Student: The target is a NADAR domain-containing protein from Gordonia, with this sequence: MSEHEAINRFRGDHYFLSNFFQVDFEMPVLGRVPSAEHAYQALKADDDRTRRKILDAESPGEAKRLGQSVPVRKDWQVGGRVGAMIQVLAVKFEVPQMAERLQATGCARLVEGNEHHDNFWGDCTCGAAACEERGTNMLGELLMWIRADTGAW

The starting binder is a nanobody: EVQLVESGGGVVQPGGSLRLSCAASGFTFRISRESWVRQAPGKGPEWVSAIYPRLGLILYADSVKGRFTISRDNSKNTLYLQMNSLRPEDTALYYCAKEDLFEILPLVYSSQGTLVTVSS

Modelled complex:
């Protein structure tokens, strides 16, 4: 068995897989963004002022906090949030260093393990009864999809 | 140029079923979301269901989960919506939409719509 069969925490050498990893890249319409988290949260809004406020946040954590209070787009729950994440990750992993690091994960299963009860984007391993079922791990699934389909972009 | 032509609407009794079709022609997108959207009289649009064909990902609004099924026939480039257990509140103009994910200001192509009326 390969020691790379699963990467279940986006920390240390694998922190670049986290939306919180700070890397500048250029998003269509949004312009320069300092992290995938800033970009994702900004895409919740449809007005320039709210987007700019989120993009100007000093940290990915602050961007997330600001994004939690934004009235979301009408289609957010019927695929809008997944579409936004695809757009963000596709551009992030066009950055050559990010693309090379993603390819270096080989065939490892990528799981966004967390202890903050996120079972849609990741898989919460906190041990609480509410988190006993395996999370959807949509972030990990999208990363693995981009890794496999890098030449198609 | 992408064109979308829908069909399959009509009048049906509560509890009945209908199947909507949406045939696409023209340029195809590399990554797209394909959706069914409905608009009831006096209301704004409601995204009912969506599919990301290249991801194999299917999504539904809570109001239709378990009753509606979205699917695609790739050889005909046709999107379907199977609607079962229809209720009067499902009455609306239904149209399909196709959205290119590489556009922030999305190029959304919409069909004209087909009326679904659920009444006794």
């Amino acid at each position: 068995m390969s020691e790379h069969e699963a990467i279940n925490r986006f920390r240390g050498d694998h922190y670049f897989l986290s939306n919180f990893f700070q890397v500048d890249f250029e998003m269509p319409v949004l312009g320069r963004v300092p992290s995938a988290e800033h970009a994702y949260q900004a895409l919740k809004a449809d007005d320039d002022r709210t987007r700019r406020k989120i993009l100007d946040a000093e940290s990915p954590g602050e961007a997330k906090r600001l994004g939690q209070s934004v009235p979301v787009r009408k289609d957010w729950q019927v695929g809008g949030r997944v579409g936004a994440m695809i757009q963000v990750l596709a551009v992030k992993f066009e950055v050559p260093q990010m693309a090379e690091r993603l390819q270096a994960t080989g065939c490892a299963r990528l799981v966004e393990g967390n202890e903050h009860h996120d079972n849609f984007w990741g898989d919460c391993t906190c041990g609480a009864a509410a988190c006993e079922e395996r999370g959807t791990n949509m972030l990990g699934e999208l990363l693995m999809w981009i890794r496999a389909d890098t030449g198609a972009w | 140029e992408v064109q979308l032509v829908e069909s399959g609407g009509g009048v049906v009794q509560p509890g009945g079923s209908l199947r909507l079709s949406c045939a696409a022609s023209g340029f195809t997108f590399r990554i797209s979301r394909e959706s069914w959207v409905r608009q009831a009289p006096g209301k704004g649009p409601e995204w009912v269901s969506a599919i990301y064909p290249r991801l194999g990902l299917i999504l539904y609004a809570d109001s239709v989960k378990g009753r509606f099924t979205i699917s695609r026939d790739n050889s005909k480039n046709t999107l379907y919506l199977q609607m079962n257990s229809l209720r009067p509140e499902d009455t609306a103009l239904y149209y399909c939409a196709k959205e290119d994910l590489f556009e922030i200001l999305p190029l959304v192509y919409s069909s004209q719509g087909t009326l679904v009326t659920v009444s006794s």

How does it sit on the target?

Tutor: Every pose and binding effect here comes from structure prediction, with nothing measured in a laboratory. Numbering is sequential along each chain and follows no antibody scheme.

The binder's W47, A50 and L59 gather around V78 in a target loop, while its R33 forms a salt bridge with target D75. Binder Y52 lies where that loop meets a helix. The binder's I31, L55 and L57 cover a helical patch including target M138, L142 and W145, and binder R54 pairs with target D149. Binder F102 and I104 reach target W153 and P28.

Student: Binder Y52 hydrogen-bonds to the backbone of target G79 and G83, and rests against both and I86. Will the target be bound less tightly after Y52→F?

Tutor: Yes, far less tightly, by prediction. No reliable pose emerges. Phenylalanine lacks only the hydroxyl, which suggests that this particular design depends on those hydrogen bonds.

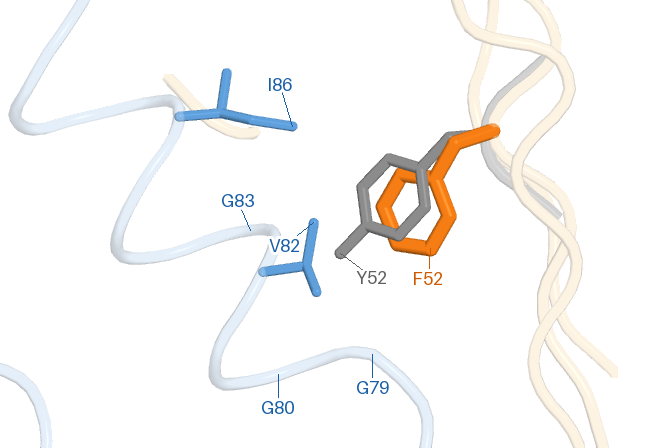
Y52→F by target G79, G83 and I86, with the old side chain gray, the new one orange and target residues blue. The close-ups each come from a single predicted structure, whose polar contacts are dashed; the text goes by what most predictions agree on, which may be fewer bonds.

Student: Classify Y52→K, at the same site beside the target's glycines: enhancing, neutral or detrimental?

Tutor: Strongly detrimental to predicted affinity, and the binder's placement is uncertain. Lysine gives up the ring and probably brings an unpartnered charge to a largely nonpolar surface.

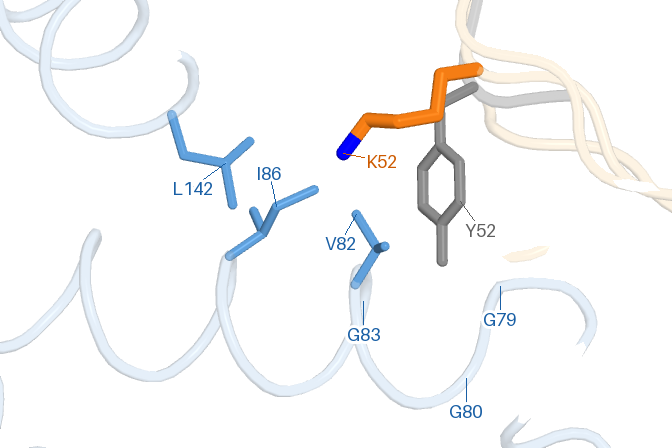
Y52→K by target G79, G83, I86 and L142.

Student: Binder E103 has no steady contact with the target. Characterise the outcome of E103→D.

Tutor: Impaired binding is predicted, without a dependable pose. Aspartate keeps the charge on a shorter side chain, and the contacts don't explain the loss.

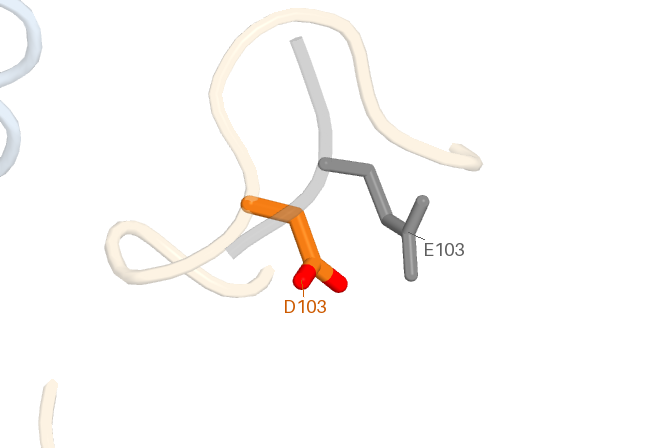
E103→D, with no target residue near enough to draw.

Student: Binder R33 pairs with target D75 and hydrogen-bonds to the V78 backbone. Binder A50 touches target V78, and binder L55 meets target L142 and W145. Is a design with R33→E, A50→S and L55→M an improvement over the incumbent, our best so far?

Tutor: No, it's a predicted step backward, with no settled placement. Glutamate could repel target D75, but the three mutations come together, so none can take the blame alone.

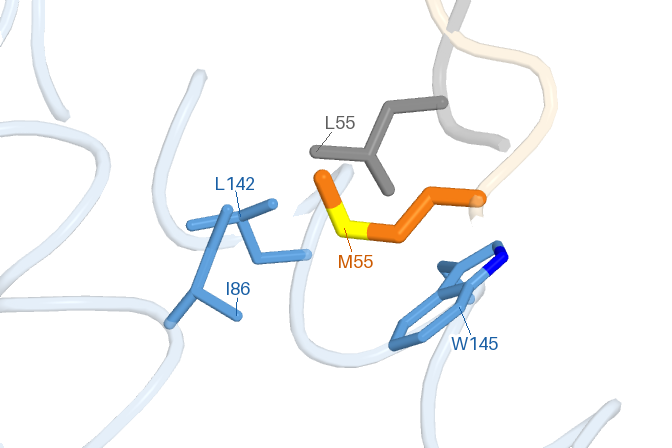
L55→M by target I86, L142 and W145.

Student: Binder A50 sits against target V78, while binder I58 and D100 have no lasting target contact. Where does a design with A50→S, I58→T and D100→V land relative to the incumbent?

Tutor: Far below it in the predictions, and its pose is unresolved. Serine may suit the target's valine poorly, or the other mutations may alter the nanobody's own shape. This design can't separate those possibilities.

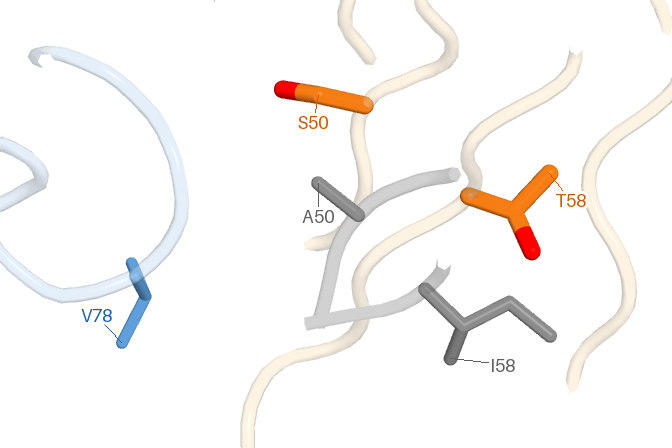
A50→S and I58→T, with target V78.

Student: Back to binder Y52, against target G79, G83 and I86. Explain briefly how Y52→Q changes binding.

Tutor: It sharply erodes predicted binding, leaving no trustworthy pose. Glutamine can form hydrogen bonds, but probably can't replace the broad packing surface of a ring.

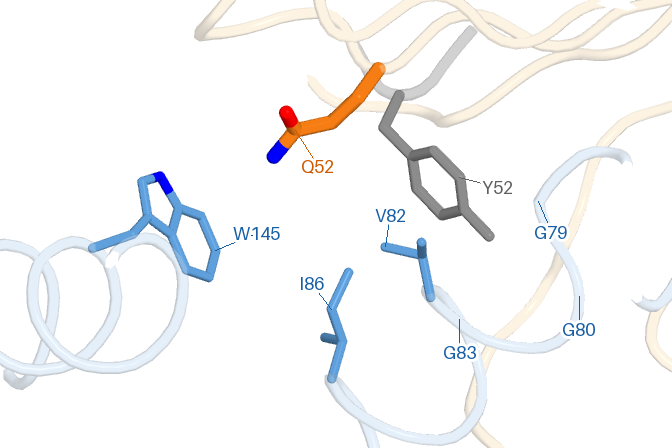
Y52→Q by target G79, G83, I86 and W145.

Student: Binder F102 leans on target W153. Will the target be bound less tightly after F102→G?

Tutor: Yes, it is expected to be, and the new contacts can't be assigned. Glycine removes the side chain and frees the backbone, so lost packing and a floppier loop are both plausible causes.

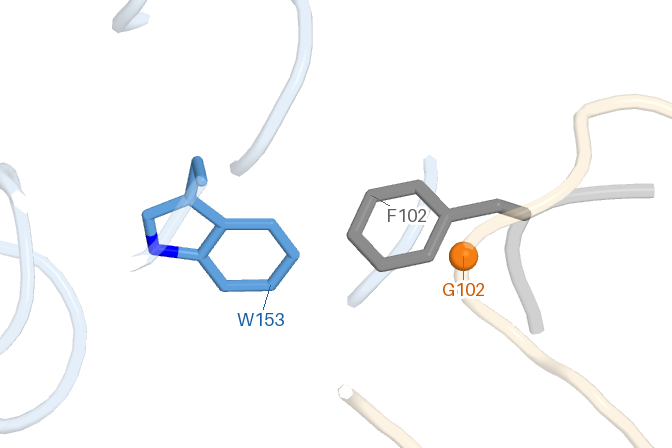
F102→G by target W153.

Student: Binder L55 lies against target L142 and W145. How would you classify L55→R?

Tutor: Detrimental to computed affinity, with no clear pose. A charged group is probably a poor match for that hydrophobic patch. The starting design remains the incumbent.

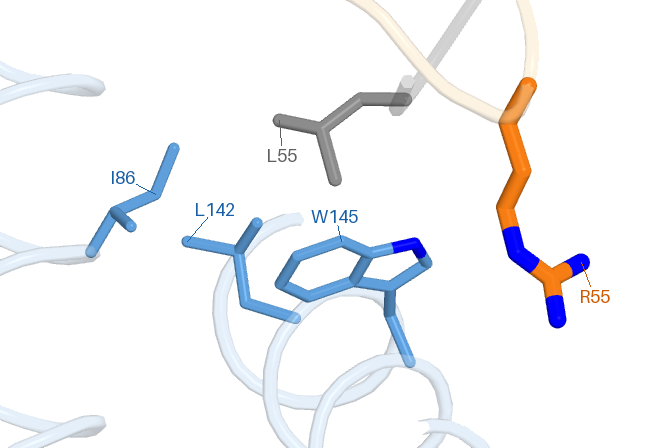
L55→R by target I86, L142 and W145.

Student: Binder L105 only grazes target V29. Characterise the outcome of L105→P.

Tutor: Greatly improved binding is predicted, and this design becomes the incumbent. The proline has no steady target contact itself, but the backbone of binder E103 now hydrogen-bonds to target Q87, and binder P106 settles against that same residue. Proline restricts the backbone, so it may hold the loop in a shape that lets its neighbours engage.

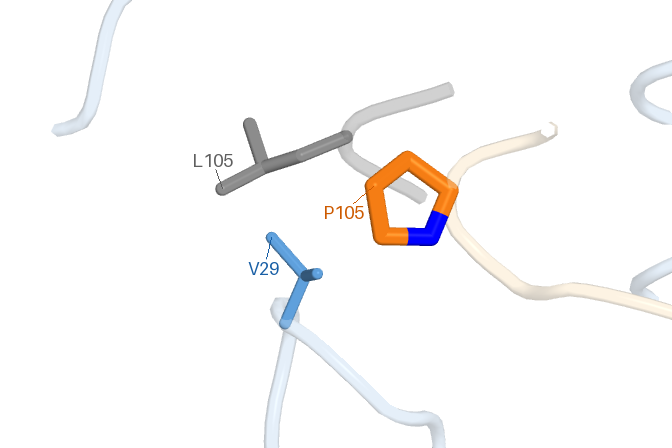
L105→P by target V29.

Student: In this incumbent, binder Y52 hydrogen-bonds to the backbone of target G79 and G83 and touches G79, V82 and I86. Is Y52→F an improvement here?

Tutor: Yes, a predicted improvement, and it is carried forward. The ring still meets target G79, V82 and I86, without the hydrogen bonds. The same mutation does great harm in the starting design, which differs only at binder position 105. Perhaps the hydroxyl becomes dispensable once the proline-bearing loop helps anchor the binder, and a plain ring then suits the nonpolar surface better.

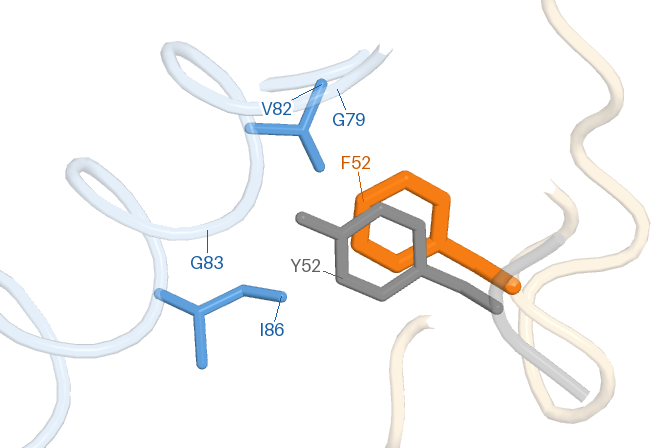
Y52→F by target G79, V82, G83 and I86.

Student: Binder L55 now touches target L142, binder F102 has no steady partner, and binder I104 meets target P28 and Q87. Where does a design with L55→I, F102→L and I104→M land?

Tutor: Above the incumbent in predicted binding, so all three are kept. Binder I55 contacts target L142 and W145, binder L102 brushes target A90, and binder M104 lies among target M27, P28, L30 and L43. Binder L101 also gains contact with target I86. Flexible methionine may fit that hydrophobic cluster better, though no mutation can be credited alone.

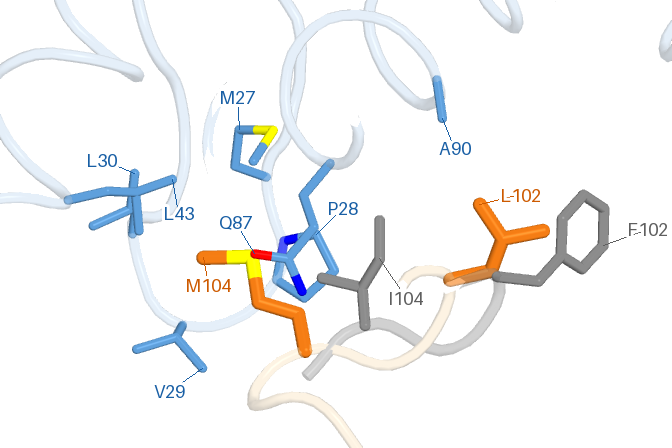
I104→M and F102→L, with target M27, P28, L30, L43 and A90.

Student: Binder A50 still rests on target V78. How does A50→R change binding?

Tutor: It severely erodes modelled binding, and no convincing pose remains. Arginine probably can't fit where a methyl group sits against the target loop.

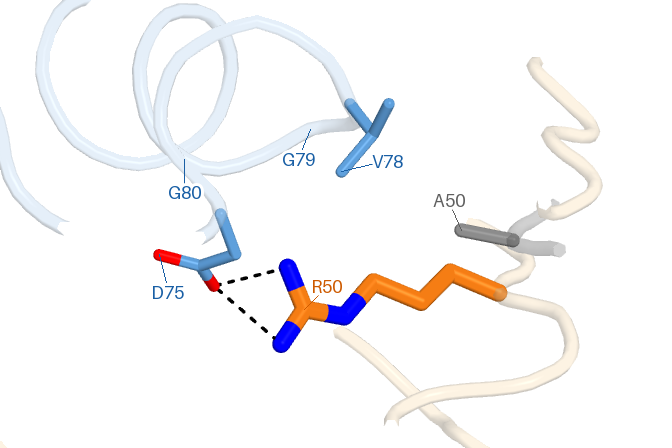
A50→R by target D75, V78 and G79.

Student: Binder P105 just skims target V29. Will the target be bound less tightly after P105→L?

Tutor: Yes, less tightly, according to the prediction. Leucine makes no steady target contact. Binder F52 gains target G83, and binder R54 gains target W145 and a salt bridge to D149. However, the hydrogen bond from binder E103 to target Q87 disappears, as do the contacts of binder I55 with target L142 and binder M104 with target M27. That supports the idea that proline organises the loop, and it stays.

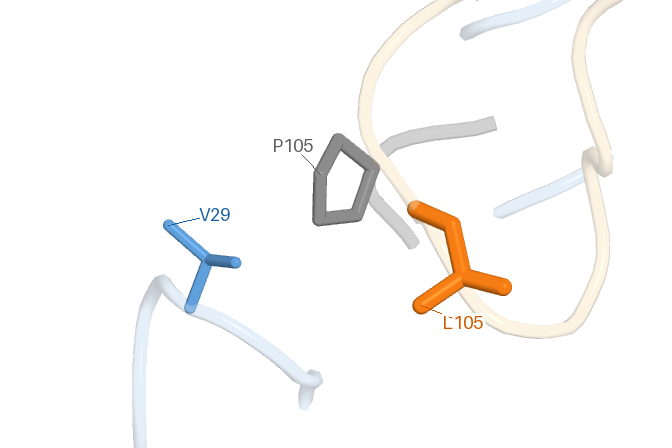
P105→L by target V29.

Student: Binder R33 touches target D75 and G79, with a salt bridge to D75 and a hydrogen bond to the V78 backbone. Is R33→E alone enhancing, neutral or detrimental?

Tutor: Heavily detrimental to predicted affinity, with the binder's position left in doubt. Attraction to target D75 likely turns into repulsion.

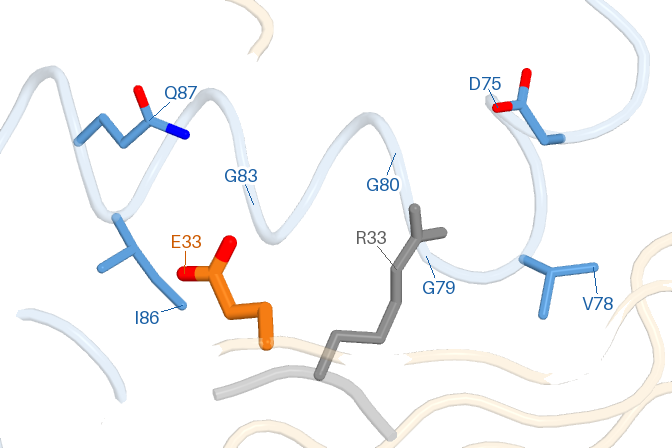
R33→E by target D75, V78 and G79.

Student: Characterise the outcome of R33→M, which replaces that same partner of target D75, V78 and G79.

Tutor: Badly impaired binding is predicted, so arginine stays. Methionine still touches target G79, but the salt bridge and the bond to target V78 are gone, and binder E103 loses its bond to target Q87. Since a neutral chain also fares poorly, arginine's charge and hydrogen bonding seem to matter beyond its length.

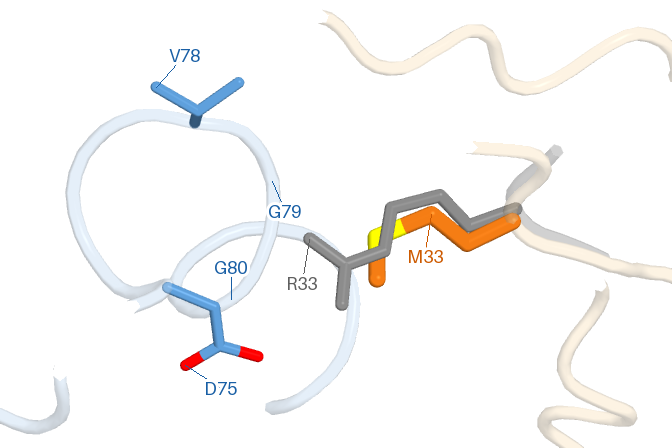
R33→M by target D75, V78 and G79.

Student: Which design is best overall?

Tutor: The one carrying Y52→F, L55→I, F102→L, I104→M and L105→P. It ranks far above the start, and its interface is predicted with confidence. Its sequence is: EVQLVESGGGVVQPGGSLRLSCAASGFTFRISRESWVRQAPGKGPEWVSAIFPRIGLILYADSVKGRFTISRDNSKNTLYLQMNSLRPEDTALYYCAKEDLLEMPPLVYSSQGTLVTVSS

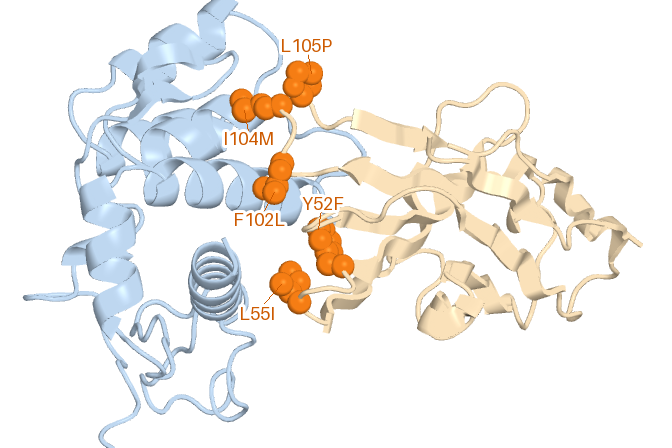
The final complex, with the target pale blue, the binder pale orange and side chains that differ from the start as orange spheres.

Student: So what does this target want from a binder?

Tutor: At the target loop bearing D75 and V78, the predictions favor arginine at binder position 33 and a small alanine at 50, flanked by binder W47 and L59. They favor an aromatic ring at binder 52, with phenylalanine ahead of tyrosine only when binder P105 is present.

On the target's helices, they favor hydrophobic cover: binder I31, I55, L57 and L101 over target V82, I86, M138, L142 and W145. Binder R30 adds a salt bridge to target D149 and contact with W153, though no mutation tests it. Proline at binder 105 appears to help the backbone of binder L101 and E103 meet target Q87, while binder M104 reaches the target's hydrophobic cluster around M27 and L43.

In the binder, the predictions argue against glutamate or methionine at 33, arginine at 50 or 55, losing the ring at 52, glycine at 102, aspartate at 103 and leucine at 105. They also favor judging each mutation in its setting, since a residue with almost no target contact can change which side chain does best elsewhere.